User: The target is the UPF0235 protein W02_18180 from an unclassified Nitrospira, and the binder is an antibody Fv.

Target sequence: MNHDMIVETEDGAVLRVQVQPRGSRTECVGRQGDALKIRTVSPPVDGMANEELIRFLASALTVPRAAVTIQSGSQSRQKRVKIRGVTAQYIAGRLIPKEREP

Starting Fv: VH: QVQLVQSGAEVKKPGASVKVSCKASGYSSTVATFHWVRQAPGQGLEWMGEIFLGYDKTNYNEKFNTRVTMTRDTSTSTVYMELSSLRSEDTAVYYCVLRFKDYDDEILDYWGQGTTVTVSS VL: DIQLTQSPSFLSASVGDRVTITCSASTSLNYIEWYQQKPGKAPKLLIYTTDKLQSGVPSRFSGSGSGTEFTLTISSLQPEDFATYYCHQHYEGSITFGQGTKLEIK

The two are predicted to dock like this:
Amino acid sequence: MNHDMIVETEDGAVLRVQVQPRGSRTECVGRQGDALKIRTVSPPVDGMANEELIRFLASALTVPRAAVTIQSGSQSRQKRVKIRGVTAQYIAGRLIPKEREP
Amino acid sequence: QVQLVQSGAEVKKPGASVKVSCKASGYSSTVATFHWVRQAPGQGLEWMGEIFLGYDKTNYNEKFNTRVTMTRDTSTSTVYMELSSLRSEDTAVYYCVLRFKDYDDEILDYWGQGTTVTVSS
Amino acid sequence: DIQLTQSPSFLSASVGDRVTITCSASTSLNYIEWYQQKPGKAPKLLIYTTDKLQSGVPSRFSGSGSGTEFTLTISSLQPEDFATYYCHQHYEGSITFGQGTKLEIK
């Protein structure tokens, strides 16, 4: 359903991320095209923004920080992030808000 | 210090509903998840469902999907689990569990003291 | 749903023994967790992400495994280790616990 931004791999998944800087907190804010838009506090061109993103995703997905790596786009707002040890369905369930109520 | 304090024990008749509260304090993660886990007398642990605090997104064990509702009141830092159409096999201790990863890459999980729910005819 | 089957379901052992409990999964898993539960108490997380000790957990506890087979080992059993142990997974689809292994004093 919302798996066009998440590609399953043999040992995990790759998530497409669009960074939105100048936030008061790090959070998922929705879809931007084929990417998950994530607001960050740090500027997007600084190594600190990549570290912030990795820590956020590891926390939200309850995986080791080492399981989360920037696969491409380390100097870009558009990033591909590898998360090892989880499925695309798991990532979507945690990071993509559902539109309907129970 | 993270603390989870659950509401007191309940005795219910079959067909009734129960709503258990869990007040949480001392945590600051915006992506924490609350779980509800129950344990019938002499039995193992059974996961009932979760509420992800970032979006108040719920996922329920299919066994309970039509009978369980989990909600959150952010103003009181309290989560609730309501189980309807109670049966005698729902007699159990019900635990709330707060789970998140800290900045030291450690998974932290905190359990409430448990709430005994007894369903008897 | 992923089924977790623990072996043995019951174990009698003496202080000082080396104890191994296994958890077999119905499908390949990347991560498993281990809980300890004493009577009348809530479970306590011992091991997360297969082999990482929770803060405050003694080093005599260790976790290992991959694929469908995982183990919890207590290298030298202490009096406070007599409890019921559960394996648990939270990362692959459904969320499940093993049926438990009760460890008692011989």

Where does the antibody sit?

Expert: It covers the target's helical stretches around S59 and R94, and nearby loops containing T62, P64 and G85. H: and L: mark the antibody's heavy and light chains, target residues have no prefix, and numbering is sequential along each chain. Every structure and outcome here is computed, and nothing is measured.

In CDR-H2, H:E50 forms a salt bridge with R94, while H:Y55 and H:K57 hydrogen-bond to the target backbone just beyond it. CDR-H3 lies along A58 to R65, and the light chain meets T62, V63, P64 and G85. Each variant is compared with the parent sequence, meaning the best design so far.

User: What does H:T58→R + L:Y91→W do?

Expert: It ranks about the same, so the parent sequence stays. Neither residue at H:58 holds a steady target contact. In CDR-L3, tryptophan keeps tyrosine's hydrogen bond to the T62 backbone but rests against Y90 instead of T62 and V63. L:N30 gains a bond to the G85 backbone and L:H90 meets T62, with no evident net benefit.

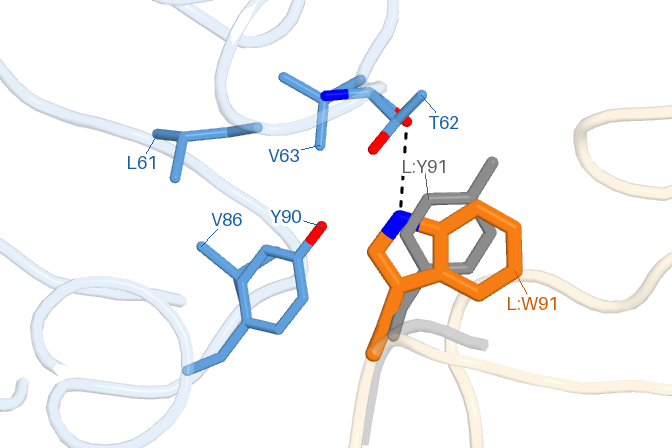
L:Y91→W near T62, V63 and Y90, with the old side chain gray, the new one orange and target residues blue. These views use one predicted model apiece and draw its polar contacts as dashes; only those that persist from model to model count as bonds in the text.

User: And H:Y55→L + H:D104→Y?

Expert: Predicted affinity is far lower. H:Y55 lies against C28, L95 and P97 and bonds to the L95 backbone, whereas H:D104 only grazes R65. Leucine lacks both ring and hydroxyl, which may matter, but the variant has no reliable pose to check this against.

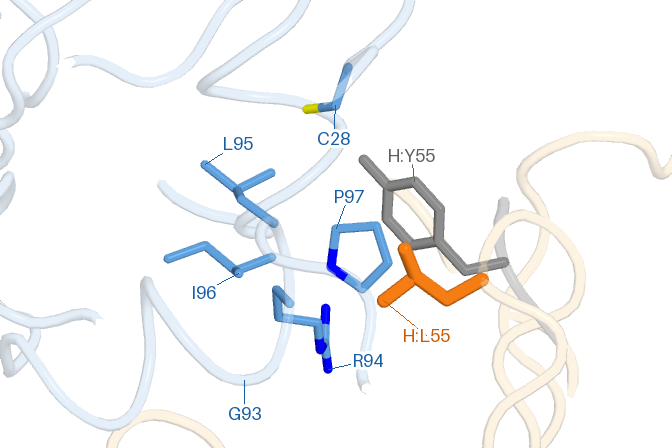
H:Y55→L laid onto the parent pose, beside C28, L95 and P97.

User: How about H:K57→R + L:Y91→N?

Expert: The ranking is essentially unchanged. Arginine keeps lysine's contacts with G93, K98 and the I96 backbone, and adds a bond to the G93 backbone. Asparagine gives up T62 and V63 and only brushes G85. A gain may offset a loss, or both may be minor.

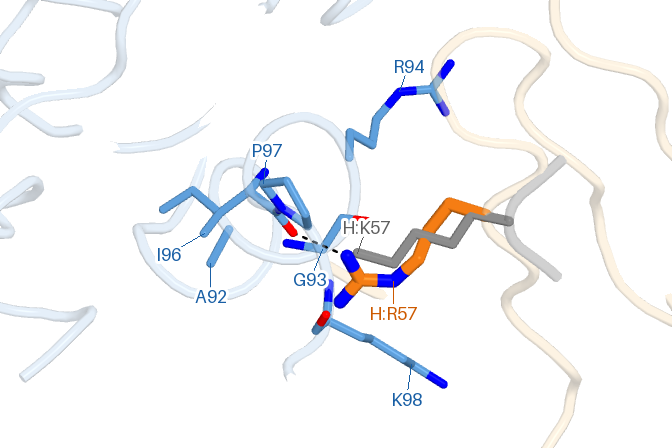
H:K57→R with G93, I96 and K98.

User: What happens with H:K57→W + L:T49→V?

Expert: This variant ranks far worse and cannot be placed with confidence. A rigid indole probably cannot imitate lysine's flexible reach to the I96 backbone. Valine also removes the hydroxyl of L:T49, which touches P64, so the cause stays open.

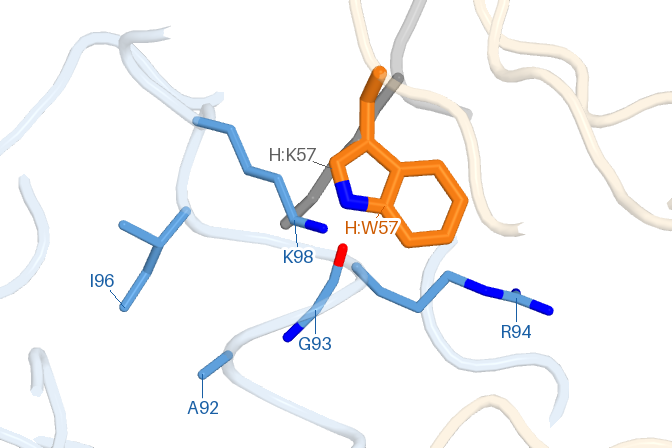
H:K57→W laid onto the parent pose, near G93, I96 and K98.

User: And H:Y55→F + H:K101→Y?

Expert: The pair is expected to hurt badly, and no dependable pose emerges. Phenylalanine has no hydroxyl to offer the L95 backbone. In the parent, H:K101 of CDR-H3 runs along A58, S59, T62 and V63 and bonds to the V63 backbone, an arrangement a bulky ring may disrupt.

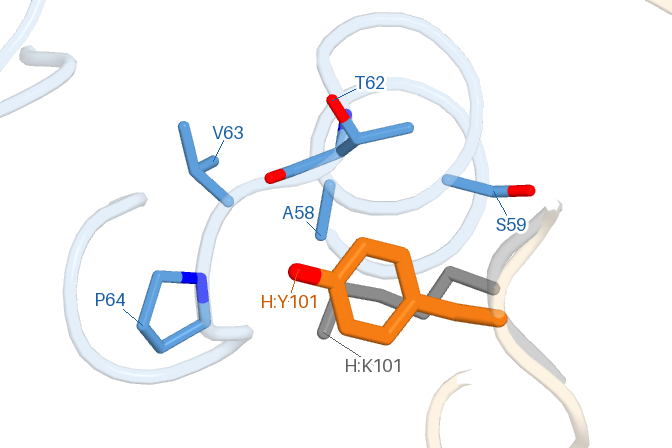
H:K101→Y laid onto the parent pose, beside S59, T62 and V63.

User: What about L:Y31→S + L:Y91→F?

Expert: It ranks far lower, with its placement uncertain. Serine removes the CDR-L1 ring that rests on P64, and phenylalanine's side chain cannot bond to T62. Since L:Y91→N loses that bond in a variant with no net penalty, L:Y31 is the likelier cause. Aromatic rings generally stack well on proline.

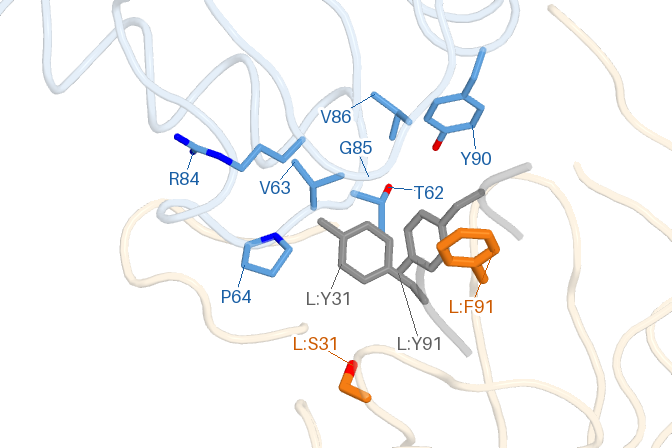
L:Y31→S + L:Y91→F around T62, V63 and P64.

User: How does H:Y103→D + L:G93→L fare?

Expert: It ranks higher and becomes the parent sequence. Aspartate drops tyrosine's contact with target R55 but keeps the main-chain bond to R65, and its negative charge may suit these arginines. Leucine reaches Q89, where glycine has no stable contact. H:N59 also gains a bond to the target's G93 backbone, and L:H90 one to T62. Either mutation could account for the gain.

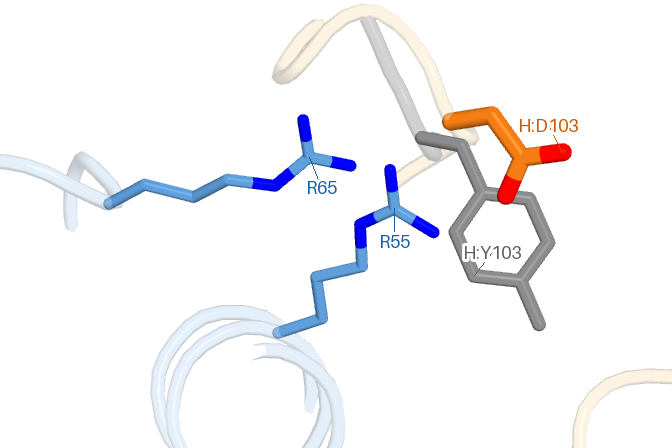
H:Y103→D with target R55 and R65.

User: What does H:Y55→H + H:D105→S do?

Expert: Predicted affinity falls sharply, and the pose is unreliable. In the current parent, H:Y55 still lies on C28, L95 and P97 but bonds to the G30 backbone. H:D105 sits against P64 and R65 and bonds to the R65 backbone. Both replacements are shorter and may fall short of these partners.

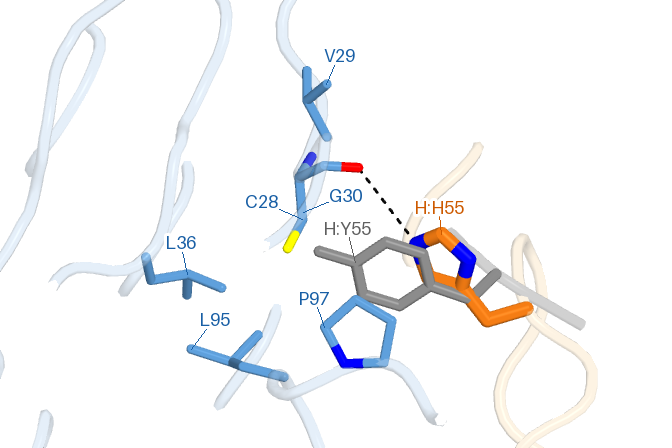
H:Y55→H among C28, G30, L95 and P97.

User: And H:Y55→M + H:D103→S?

Expert: This ranks much worse, without a trustworthy pose. Methionine is hydrophobic but cannot donate tyrosine's hydrogen bond. H:D103 bonds to R65 through its main chain, which serine could also do, so any cost there might come from the lost charge.

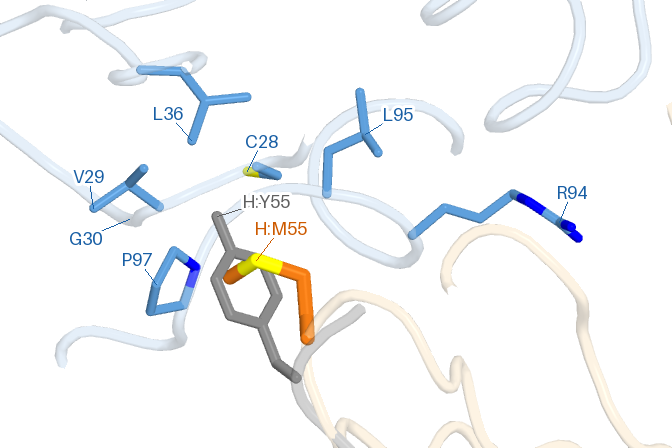
H:Y55→M near C28, G30 and L95.

User: What about H:S29→N + L:Y31→P?

Expert: These mutations are expected to hurt greatly, and the complex is not confidently modelled. H:S29 has no lasting target contact, while L:Y31 covers P64 and G85. Proline removes that aromatic surface and constrains the loop, making it the more plausible cause.

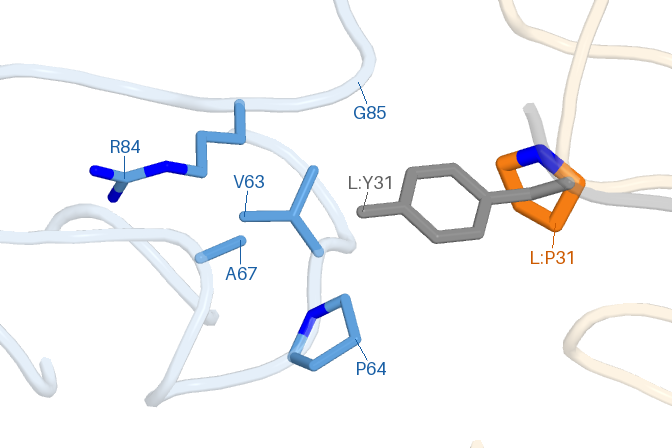
L:Y31→P beside P64 and G85.

User: And L:Y31→D + L:L93→Y?

Expert: The variant ranks far lower and has no convincing placement. Aspartate puts a small, charged group where a ring covers nonpolar P64, probably a poor exchange. Tyrosine might also be too bulky for leucine's spot against Q89.

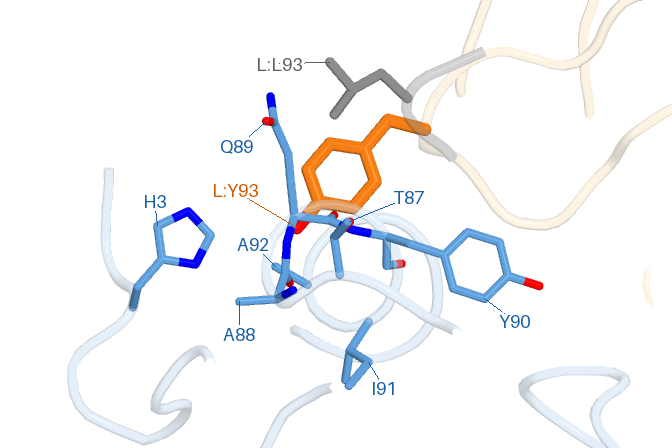
L:L93→Y laid onto the parent pose, near T87, Q89 and Y90.

User: What happens with H:V31→Q + L:Y91→Q?

Expert: Predicted affinity is far higher, and both mutations join the parent sequence. In CDR-H1, H:Q31 touches F56, S59 and A60, as valine does. L:Q91 leaves T62 and V63, keeps V86, adds G85 and forms a backbone-to-backbone bond with T87. Perhaps the slimmer side chain lets CDR-L3 settle against that loop, though neither mutation appears alone.

Elsewhere, H:T33 meets R94, and H:K57 exchanges its packing against G93 for bonds to the A92 and G93 backbones. The L:H90 bond to T62 and the L:L93 packing against Q89 are lost.

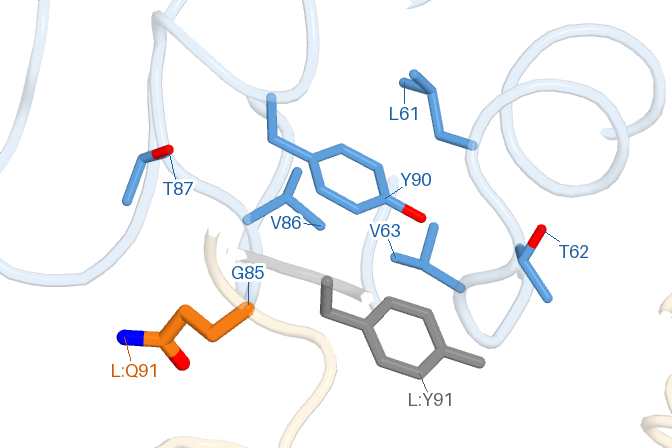
L:Y91→Q with T62, G85, V86 and T87.

User: How about H:D102→G + L:Y31→N?

Expert: It ranks worse. Asparagine holds none of tyrosine's contacts with P64, A67 and G85, and glycine loses a marginal touch on R65. Neighbouring H:K101 also lets go of T62 and V63, possibly because glycine loosens CDR-H3.

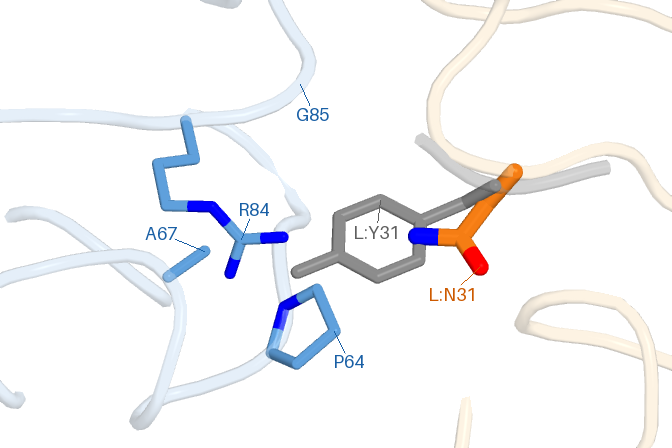
L:Y31→N beside P64, A67 and G85.

User: And H:N59→Q + L:Q91→Y?

Expert: That combination ranks far worse. H:N59 bonds to the G93 backbone, but glutamine, one carbon longer, hardly touches it, and H:K57 loses its bond there too. The restored tyrosine returns to V63 and abandons G85, V86 and T87, while L:Y31 loses A67. H:Y55 regains its L95 bond, apparently too little to compensate. This fits a preference for glutamine at L:91 without proving it.

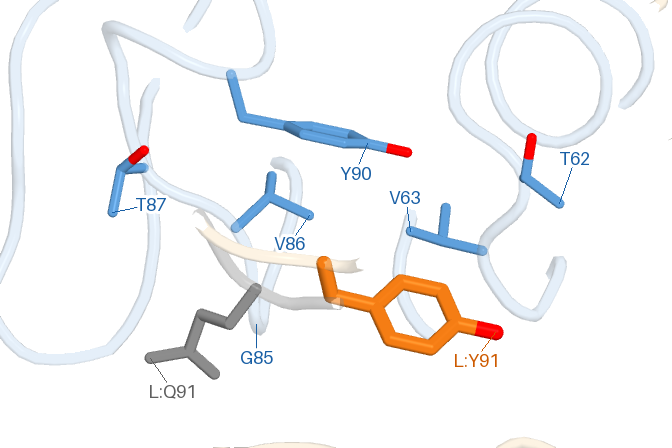
L:Q91→Y near V63, G85, V86 and T87.

User: What does H:D105→L + L:N30→D do?

Expert: Predicted affinity is much lower, and the pose shifts. Leucine keeps P64 but loses R65 and its backbone bond. L:D30 moves from G85 to bond with T87 and Q89, landing near the like-charged E8. Across the interface, H:T33 loses R94, and H:K57 and H:N59 lose their G93 bonds. The lost anchor, charge repulsion or both could be responsible.

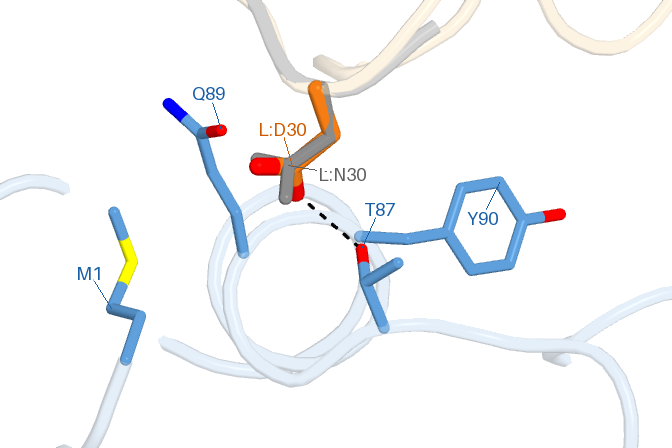
L:N30→D near T87 and Q89, with the parent laid onto the variant's pose.

User: How does H:Y55→R + L:N30→I fare?

Expert: It ranks better and becomes the parent sequence. Arginine keeps tyrosine's contacts with C28 and L95 and adds a bond to the C28 backbone. Isoleucine retains G85 and extends to D11 and R84, although H:D103 loses its bond to R65.

H:55 evidently need not be aromatic. Arginine and tyrosine both combine long reach with a hydrogen-bond donor, which may distinguish them from leucine, phenylalanine, histidine and methionine. However, each of those variants also alters CDR-H3, and here the gain could come from L:I30.

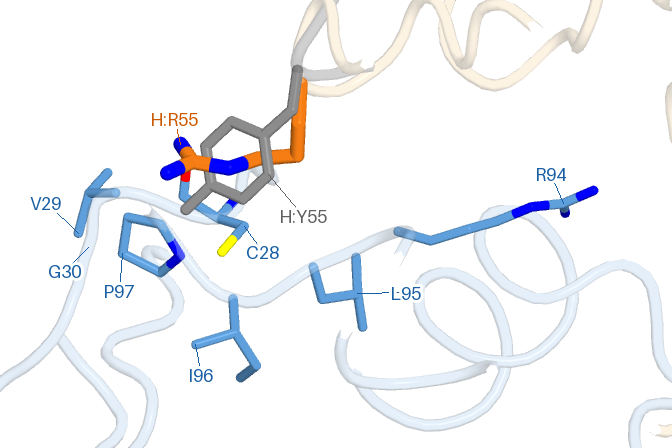
H:Y55→R with C28, G30 and L95.

User: Which design is best overall?

Expert: The one carrying H:V31→Q + H:Y55→R + H:Y103→D + L:N30→I + L:Y91→Q + L:G93→L. It ranks far higher than the start, and its interface is predicted with confidence.

Final Fv: VH: QVQLVQSGAEVKKPGASVKVSCKASGYSSTQATFHWVRQAPGQGLEWMGEIFLGRDKTNYNEKFNTRVTMTRDTSTSTVYMELSSLRSEDTAVYYCVLRFKDDDDEILDYWGQGTTVTVSS VL: DIQLTQSPSFLSASVGDRVTITCSASTSLIYIEWYQQKPGKAPKLLIYTTDKLQSGVPSRFSGSGSGTEFTLTISSLQPEDFATYYCHQHQELSITFGQGTKLEIK

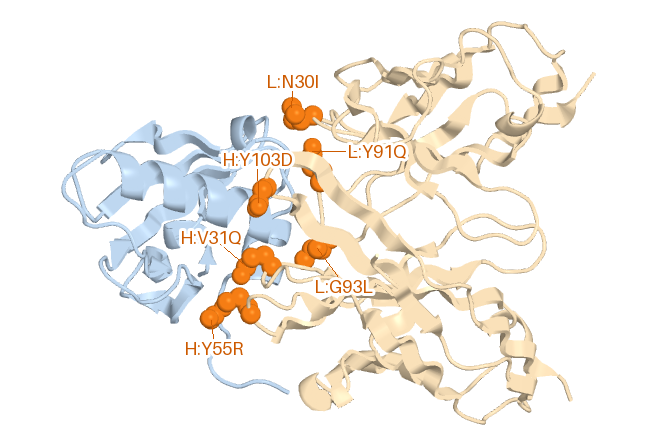
The whole final complex, with the target pale blue, the binder pale orange and side chains that differ from the start as orange spheres.

User: What does this target want from a binder?

Expert: The predictions favor hydrogen bonds to exposed target backbone, supported by packing, in three areas. Because the mutations come in pairs, preferences at single positions are inferences.

Around C28 and A92 to I96, they favor donors of suitable length: arginine or tyrosine at H:55, lysine or arginine at H:57, and asparagine at H:59. Target R94 is held by acidic H:E50, aromatic H:F52 and polar H:T33, none of which is varied.

Along F56 to A67, they favor H:Q31 against the helix, a long, flexible H:K101, H:D105 bonding to the R65 backbone, and the L:Y31 ring on P64.

At R84 to Y90, they favor nonpolar L:I30, a slender L:Q91 whose backbone pairs with T87, and L:L93 against Y90.

They argue against small residues or proline at L:31, bulky rings at H:57 or H:101, shorter or donor-free side chains at H:55, a longer amide at H:59, an acid at L:30, and giving up the aspartate at H:105.